Student: The target is the transcription regulator PadR N-terminal domain-containing protein from a Heimdallarchaeota archaeon.

Target sequence: MDELEDQYSKWKGQLNRGLIEFVTLLLLRKERHGYDILQLIRANIPVAEEIADGPIYALLSRLKHRGFLSSKLLQKQGKNRRYFSLTSSGVNLLQKMLQDWEIITSAIGEFQDISES

Starting antibody Fv: VH: EVQLQESGPSLVKPSQTLSLTCSVTGDSVSRRSWSWIRKFPGNKLEYMGYIRRNGDTYYHPSLKSRISITRDTSKNQYYLQLNSVTTEDTATYYCARGGLDYWGQGTSVTVSS VL: DIVLTQSPATLSVTPGDSVSLSCRASQSLLIDLHWYQQKSHESPRLLIKYANVLRSGIPSRFSGSGSGTDFTLSINSVETEDFGMYFCQQDDELPYTFGGGTKLEIK

Backbone model:
Amino acid sequence: MDELEDQYSKWKGQLNRGLIEFVTLLLLRKERHGYDILQLIRANIPVAEEIADGPIYALLSRLKHRGFLSSKLLQKQGKNRRYFSLTSSGVNLLQKMLQDWEIITSAIGEFQDISES
Amino acid sequence: EVQLQESGPSLVKPSQTLSLTCSVTGDSVSRRSWSWIRKFPGNKLEYMGYIRRNGDTYYHPSLKSRISITRDTSKNQYYLQLNSVTTEDTATYYCARGGLDYWGQGTSVTVSS
Amino acid sequence: DIVLTQSPATLSVTPGDSVSLSCRASQSLLIDLHWYQQKSHESPRLLIKYANVLRSGIPSRFSGSGSGTDFTLSINSVETEDFGMYFCQQDDELPYTFGGGTKLEIK
């Protein structure tokens, strides 16, 4: 058995749990339905390309229940679909996550630039 | 550290094609979106367009018939071509990373006979 | 196109003063409004993204606020290095657009 591939798969799983929530809020700066979110994540985030639709819809339901999202049915081209958008609380949560992301990526960049032994 | 540097002619005659190169160090042209912006005399900034990680492009509608943005991932460069220039294309041209978080120094281009 | 209107066009201050710069959008942006500084003979420098997220490495005397159509860049206790042009920029809708700028100059 390849210990490298197994450990990498575990790391990807843990990374995706928090990452997908952040990315979902980021994408919802535009009003979107759940399938659109799923397709954008799969197409643009390689570590999450195999994410199933169940986890996305469960996340959307949880975030709505906690007051970070609102939703409404919209009819487009004869189809009713449930669209989600951020509430003011959802915007505030997203902005906190964006600030933390800035700090994290800056810190990682500095660790990569350390060249002295 | 990510660095961008524009290069190309500083003087171009009307009706000619302006060709600019952006050389990138500290990041990979293939991993992100990349933009061109220009600043006219009088401090007006105009977003010209981008090339996405997947190669898809966007061009400002006023430039759509004249502009091309391309890249060469093996050289870690991307390019601006602007056809049929007029004196109204006189500006400082900047390359920038997709979120406009890193900019080149800018290159001044004059379109004149 | 989304028009960004910056005011005032010029702001003359003494180092140590606190100032606020305004950017008003012709339609709601939610938080897709970003602030840049450009000093003479330099390229623009990103200060604030998403209305209020301070870029790493930018001094904490800079802050952003607002959402929707009205946005503010604040500088608490202006330093001599802060003089120059300030631009807001939106990426909510293509084509992306910039404001006309505010010049911050020494009194």

Tutor: Every structure and outcome here is a computed prediction, not an experimental measurement.

Student: Numbering each chain sequentially, the first trial puts asparagine in place of VL Asp32, isoleucine in place of VL Tyr50 and tyrosine in place of VL Leu54. Is this variant predicted to bind more tightly?

Tutor: No, far less tightly, so the start remains the working design. There, VL Asp32 forms a salt bridge with target Arg29, VL Tyr50 rests against target Leu98 with a backbone hydrogen bond to target Gln95, and VL Leu54 grazes target Glu102. The variant has no reliable placement, and no single edit can be blamed.

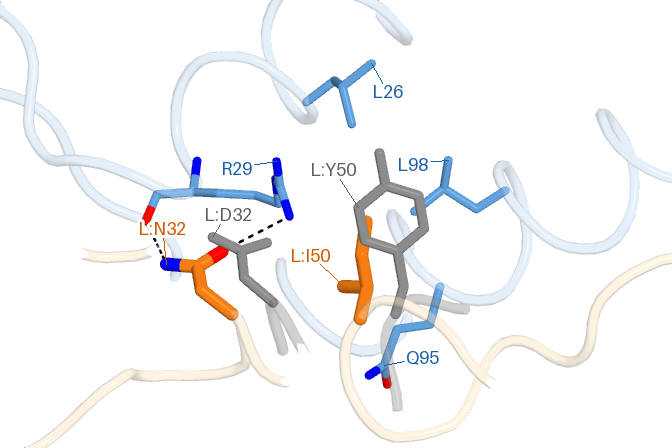
Isoleucine at VL 50 and asparagine at VL 32 near target Arg29, Gln95 and Leu98, with old side chains gray, new ones orange and target residues blue. In every panel, a dashed line is a polar contact in that particular model; only those that persist from model to model count as bonds in the text.

Student: Should I expect leucine in place of VL Ile31 to boost binding?

Tutor: No, expect a decline. Isoleucine sits against target Arg29 and Gln95, while the leucine variant has no dependable pose. The two are the same size, so branching may matter here.

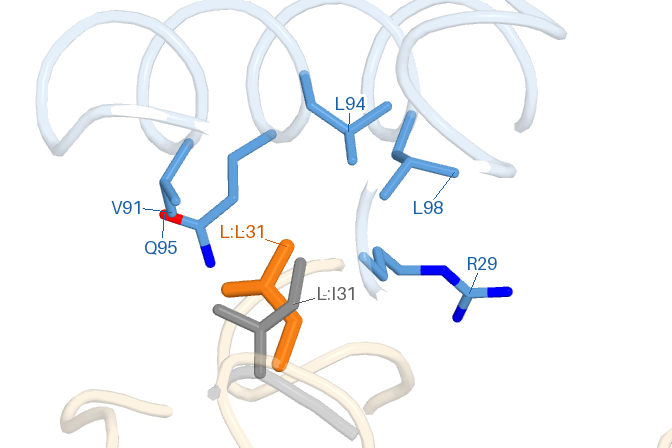
Leucine in place of VL Ile31, with target Arg29, Val91 and Gln95.

Student: Are leucine in place of VL Val53 and arginine in place of VL Asp92 predicted to be deleterious together?

Tutor: No, they are about neutral, and the working design stays. Leucine keeps valine's contacts with target Leu98 and Gln99 and also reaches Glu102. Arginine gives up a salt bridge with target Lys30 but packs against it and hydrogen-bonds to the backbone of target Arg29. Meanwhile, VL Arg55 replaces VL Lys49 as the salt-bridge partner of target Glu102, and VL Ser56 loses its packing there. Gains and losses may cancel.

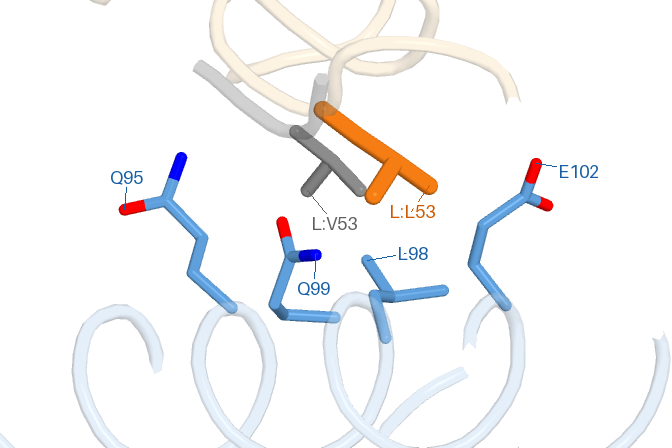
Leucine in place of VL Val53, with target Leu98, Gln99 and Glu102.

Student: Would tryptophan in place of VL Asp32, leucine in place of VL Tyr50 and glutamate in place of VL Ser56 be a step backward?

Tutor: Yes, predicted binding worsens greatly, and no trustworthy pose emerges. VL Ser56 lies against target Glu102, so glutamate could bring like charges together. The edits also remove the charge facing target Arg29 and the ring on target Leu98, leaving several possible causes.

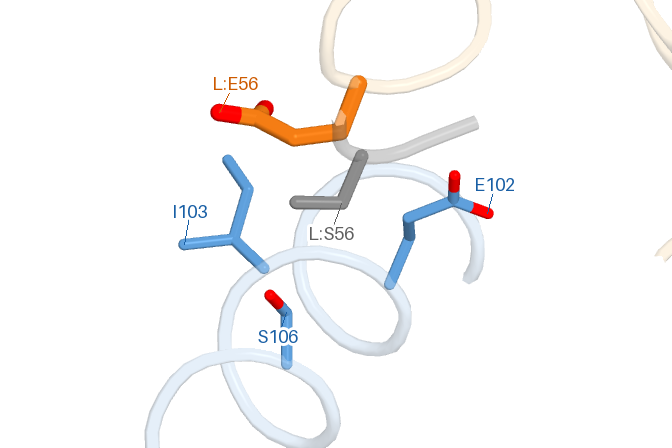
Glutamate in place of VL Ser56, with target Glu102, Ile103 and Ser106.

Student: With glycine in place of VL Asp32 and serine in place of VL Ala51, is modelled binding tighter or looser?

Tutor: Much looser. Glycine removes the side chain that meets target Arg29 and may make the loop floppier, while serine adds a hydroxyl where alanine only brushes target Gln95. The pose is too uncertain to separate these effects.

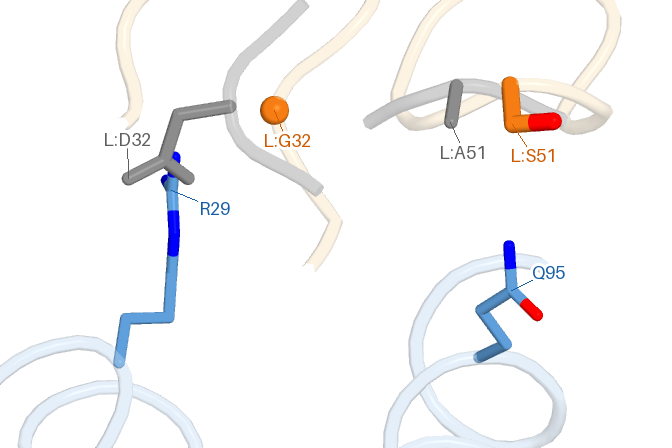
Glycine at VL 32 and serine at VL 51, with target Arg29 and Gln95.

Student: Does phenylalanine in place of VL Leu54 improve predicted binding?

Tutor: No, it's roughly neutral and is not kept. Leucine hardly reaches target Glu102, whereas phenylalanine lies against target Gln99 and makes a backbone hydrogen bond to it. The added contacts bring no evident benefit.

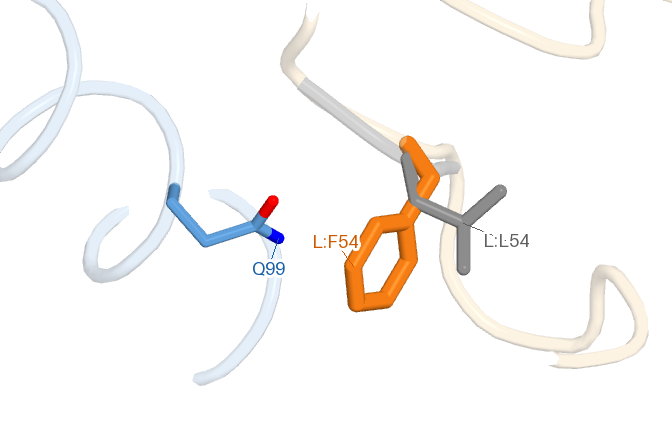
Phenylalanine in place of VL Leu54, with target Gln99.

Student: Is the variant with tyrosine in place of VL Leu30 predicted to bind more tightly?

Tutor: No, far less tightly. Leucine nestles against target Arg29 and Val91, and with tyrosine the binder cannot be placed reliably. A long ring with a polar tip may not fit that spot.

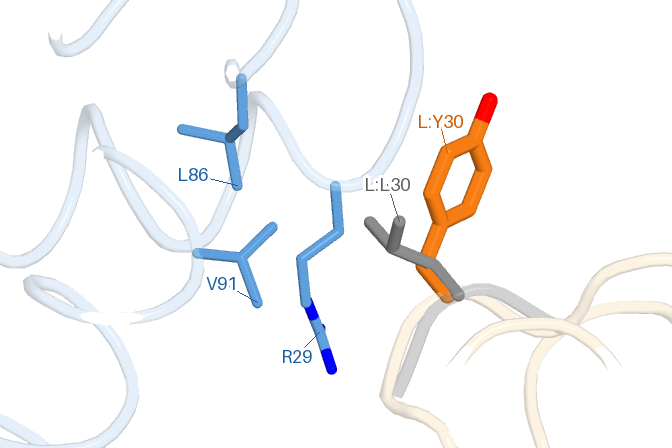
Tyrosine in place of VL Leu30, with target Arg29, Leu86 and Val91.

Student: Should I expect a boost from asparagine in place of VL Asp32 on its own?

Tutor: No, expect a decline. Asparagine has nearly the shape of aspartate but cannot form its salt bridge with target Arg29. The pose becomes uncertain, so it cannot show whether charge is the cause.

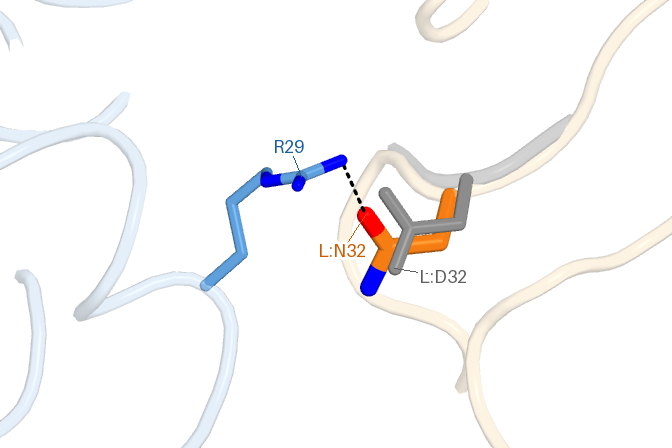
Asparagine in place of VL Asp32, with target Arg29.

Student: Is serine in place of VL Asp32 deleterious?

Tutor: No, it is predicted to be neutral, and aspartate stays. Serine scarcely meets target Arg29, while VL Ile31 gains contact with target Leu94 and VL Ser56 stops packing against target Glu102. The salt bridge therefore seems dispensable, and lost charge alone cannot explain the asparagine result.

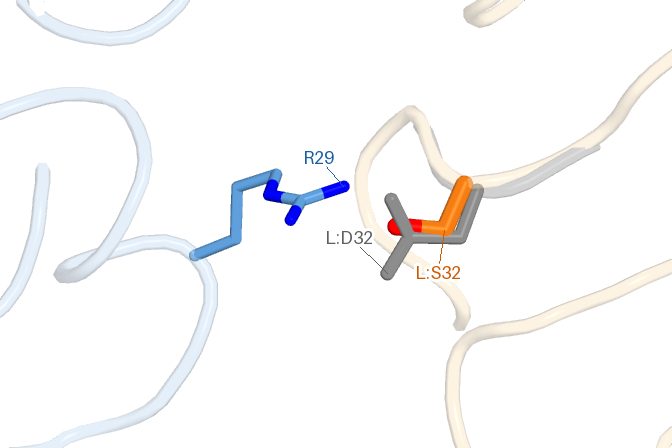
Serine in place of VL Asp32, with target Arg29.

Student: Would phenylalanine in place of VL Leu30, proline in place of VL Ile31 and serine in place of VL Asp32 set the binder back?

Tutor: Yes, predicted binding falls sharply, with no credible pose. All three original residues touch target Arg29. Since serine alone is tolerated, suspicion falls on the bulky ring, proline's constraint on the backbone, or the combination.

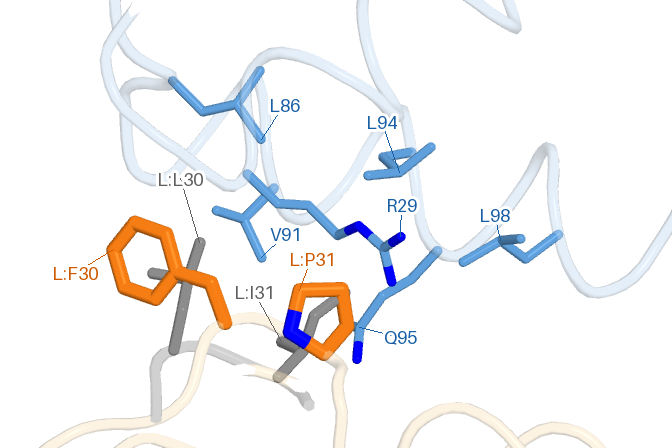
Proline at VL 31 and phenylalanine at VL 30, with target Arg29, Val91 and Gln95.

Student: With just arginine in place of VL Asp92, is computed binding tighter or looser?

Tutor: Tighter, and this becomes the working design. The salt bridge with target Lys30 goes, but the backbone hydrogen bond to it remains, and arginine adds a hydrogen bond to the backbone of target Arg29. Its long reach to a carbonyl may explain how a positive side chain suits this positive patch. The gain also suggests that leucine at VL 53 was a drag on the earlier pair.

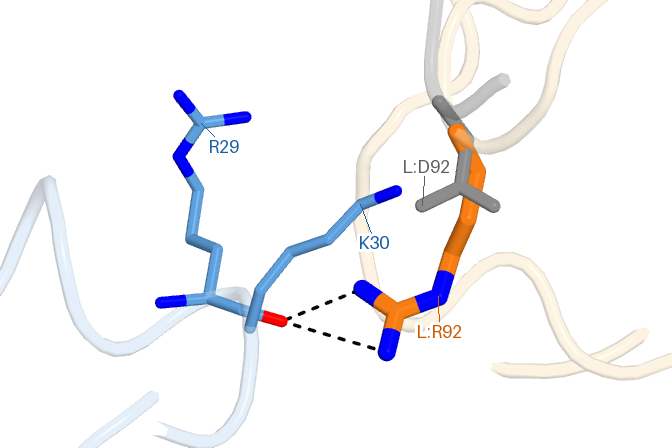
Arginine in place of VL Asp92, with target Arg29 and Lys30.

Student: Do serine in place of VL Leu30 and histidine in place of VL Ser56 improve predicted binding?

Tutor: No, they make it much worse. Serine loses leucine's hold on target Arg29 and Val91. Histidine gains packing and a hydrogen bond at target Ser106, but keeps only the backbone hydrogen bond to target Glu102. VL Lys49 also loses its salt bridge to that glutamate, and VL Leu54 its backbone bond to target Gln99. Either edit could be responsible.

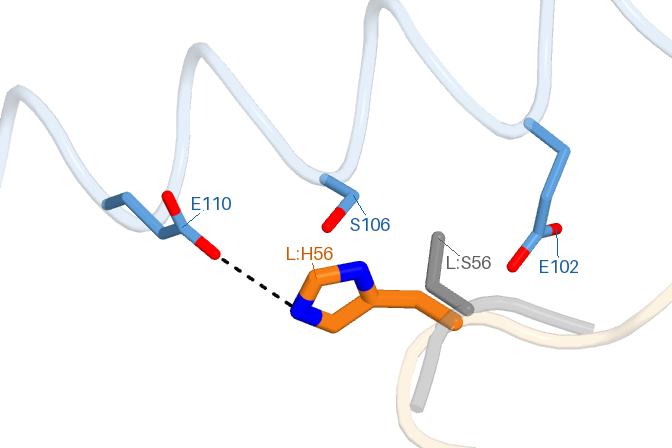
Histidine in place of VL Ser56, with target Glu102, Ser106 and Glu110.

Student: With tyrosine in place of VL Lys49 and phenylalanine in place of VL Tyr50, is the binder expected to hold more tightly?

Tutor: Yes, more tightly, and both edits join the working design. At framework position 49, tyrosine trades a salt bridge with target Glu102 for a hydrogen bond and packing. VL Phe50 keeps the contacts with target Gln95 and Leu98 and adds Leu26 and Arg29, perhaps because a ring without a hydroxyl suits those leucines. A hydrogen bond to target Gln99 also passes from VL Leu54 to VL Asn52. Neither edit can claim the gain alone.

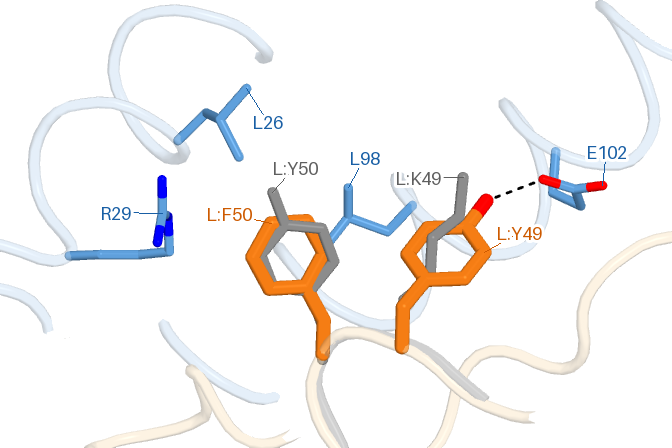
Phenylalanine at VL 50 and tyrosine at VL 49, with target Leu26, Arg29, Leu98 and Glu102.

Student: Should I expect a boost from tyrosine in place of VL Phe50, threonine in place of VL Asn52 and glutamate in place of VL Arg55?

Tutor: No, expect a steep decline. Tyrosine keeps phenylalanine's contacts. Threonine holds target Gln95 but drops the hydrogen bond to target Gln99, which the VL Leu54 backbone picks up. Glutamate puts a negative charge close to target Glu102, which arginine only skimmed. Repulsion is a plausible cause, though it is not isolated.

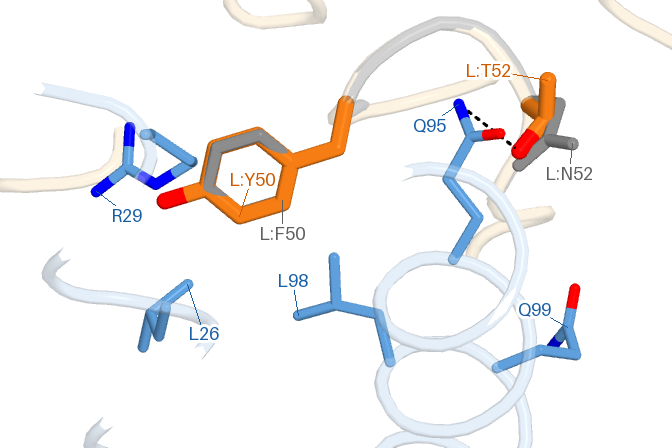
Tyrosine at VL 50 and threonine at VL 52, with target Leu26, Gln95, Leu98 and Gln99.

Student: Is glutamine in place of VL Val53 deleterious to predicted binding?

Tutor: Yes, severely. It still lies against target Leu98 and Gln99 and adds hydrogen bonds to the target backbone at Gln95 and Gln99. However, VL Asn52 loses a hydrogen bond to target Gln99, and VL Ser56 one to target Glu102. As with leucine, a longer side chain here may unsettle its neighbors.

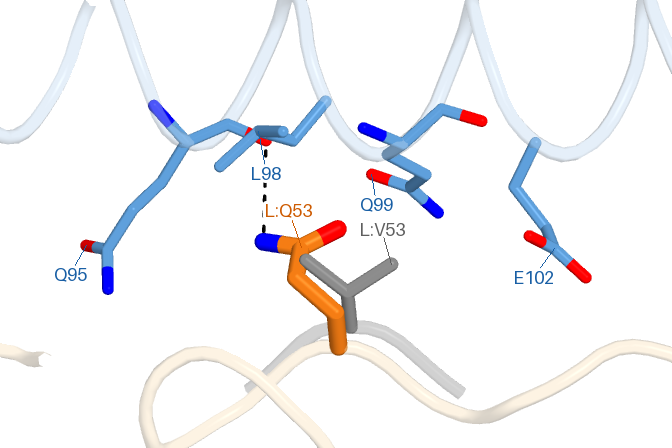
Glutamine in place of VL Val53, with target Gln95, Leu98, Gln99 and Glu102.

Student: Would phenylalanine in place of VL Ile31 be a step backward?

Tutor: Yes, modelled binding worsens. The ring keeps isoleucine's contacts with target Arg29 and Gln95 and adds Val91, Leu94 and Leu98, but VL Phe50 loses target Leu26. The two rings may compete for room, which again points to shape at this position.

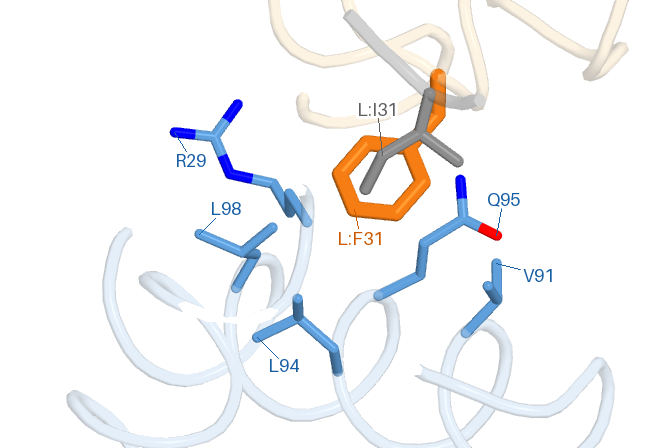
Phenylalanine in place of VL Ile31, with target Arg29, Val91, Leu94, Gln95 and Leu98.

Student: With asparagine in place of VH Arg32, threonine in place of VL Asn52 and isoleucine in place of VL Leu54, is predicted binding tighter or looser?

Tutor: Tighter, and all three are kept. VH 32 has no stable target contact before or after. Threonine stays against target Gln95 but lacks asparagine's hydrogen bonds to it and to Gln99. Where leucine grazed target Glu102, isoleucine makes a backbone hydrogen bond to target Gln99. These contacts don't explain the gain.

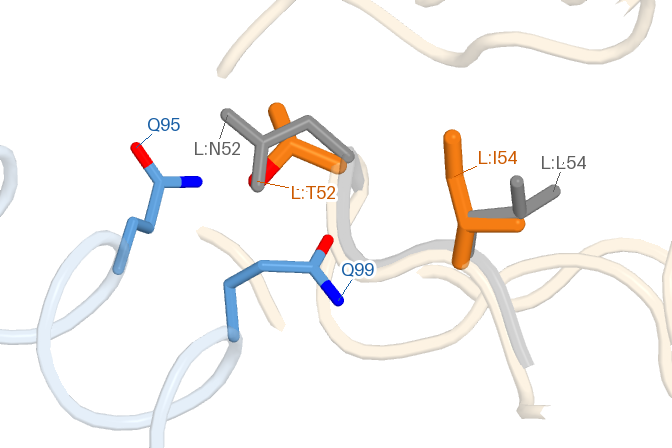
Threonine at VL 52 and isoleucine at VL 54, with target Gln95 and Gln99.

Student: Which design is best overall?

Tutor: That one, which is predicted to bind far better than the start, with moderate confidence in its interface. It carries VH Asn32 and VL Tyr49, Phe50, Thr52, Ile54 and Arg92.

Final design: VH: EVQLQESGPSLVKPSQTLSLTCSVTGDSVSRNSWSWIRKFPGNKLEYMGYIRRNGDTYYHPSLKSRISITRDTSKNQYYLQLNSVTTEDTATYYCARGGLDYWGQGTSVTVSS VL: DIVLTQSPATLSVTPGDSVSLSCRASQSLLIDLHWYQQKSHESPRLLIYFATVIRSGIPSRFSGSGSGTDFTLSINSVETEDFGMYFCQQDRELPYTFGGGTKLEIK

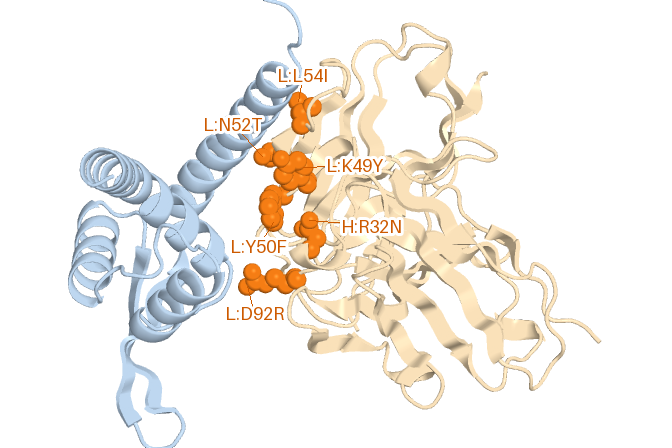
The final complex, with the target pale blue, the binder pale orange and side chains that differ from the start as orange spheres.

Student: What does this target want from a binder?

Tutor: The predictions favor an interface carried by VL, with VH Arg53 adding a hydrogen bond to target Asn44. Around target Arg29, Val91 and Gln95, they favor the aliphatic shapes of VL Leu30 and Ile31, aspartate or serine at VL 32, and arginine at VL 92 reaching the target backbone. Along target Leu98 to Glu102, they favor the aromatic pair VL Tyr49 and Phe50, a compact valine at VL 53 and a small hydrogen-bonding serine at VL 56. VL 52 and 54 appear more tolerant.

They argue against rings at VL 30 or 31, leucine at VL 31, asparagine at VL 32, longer side chains at VL 53 and, less certainly, negative charge near target Glu102. Extra contacts are no sure gain, especially when neighboring residues lose theirs.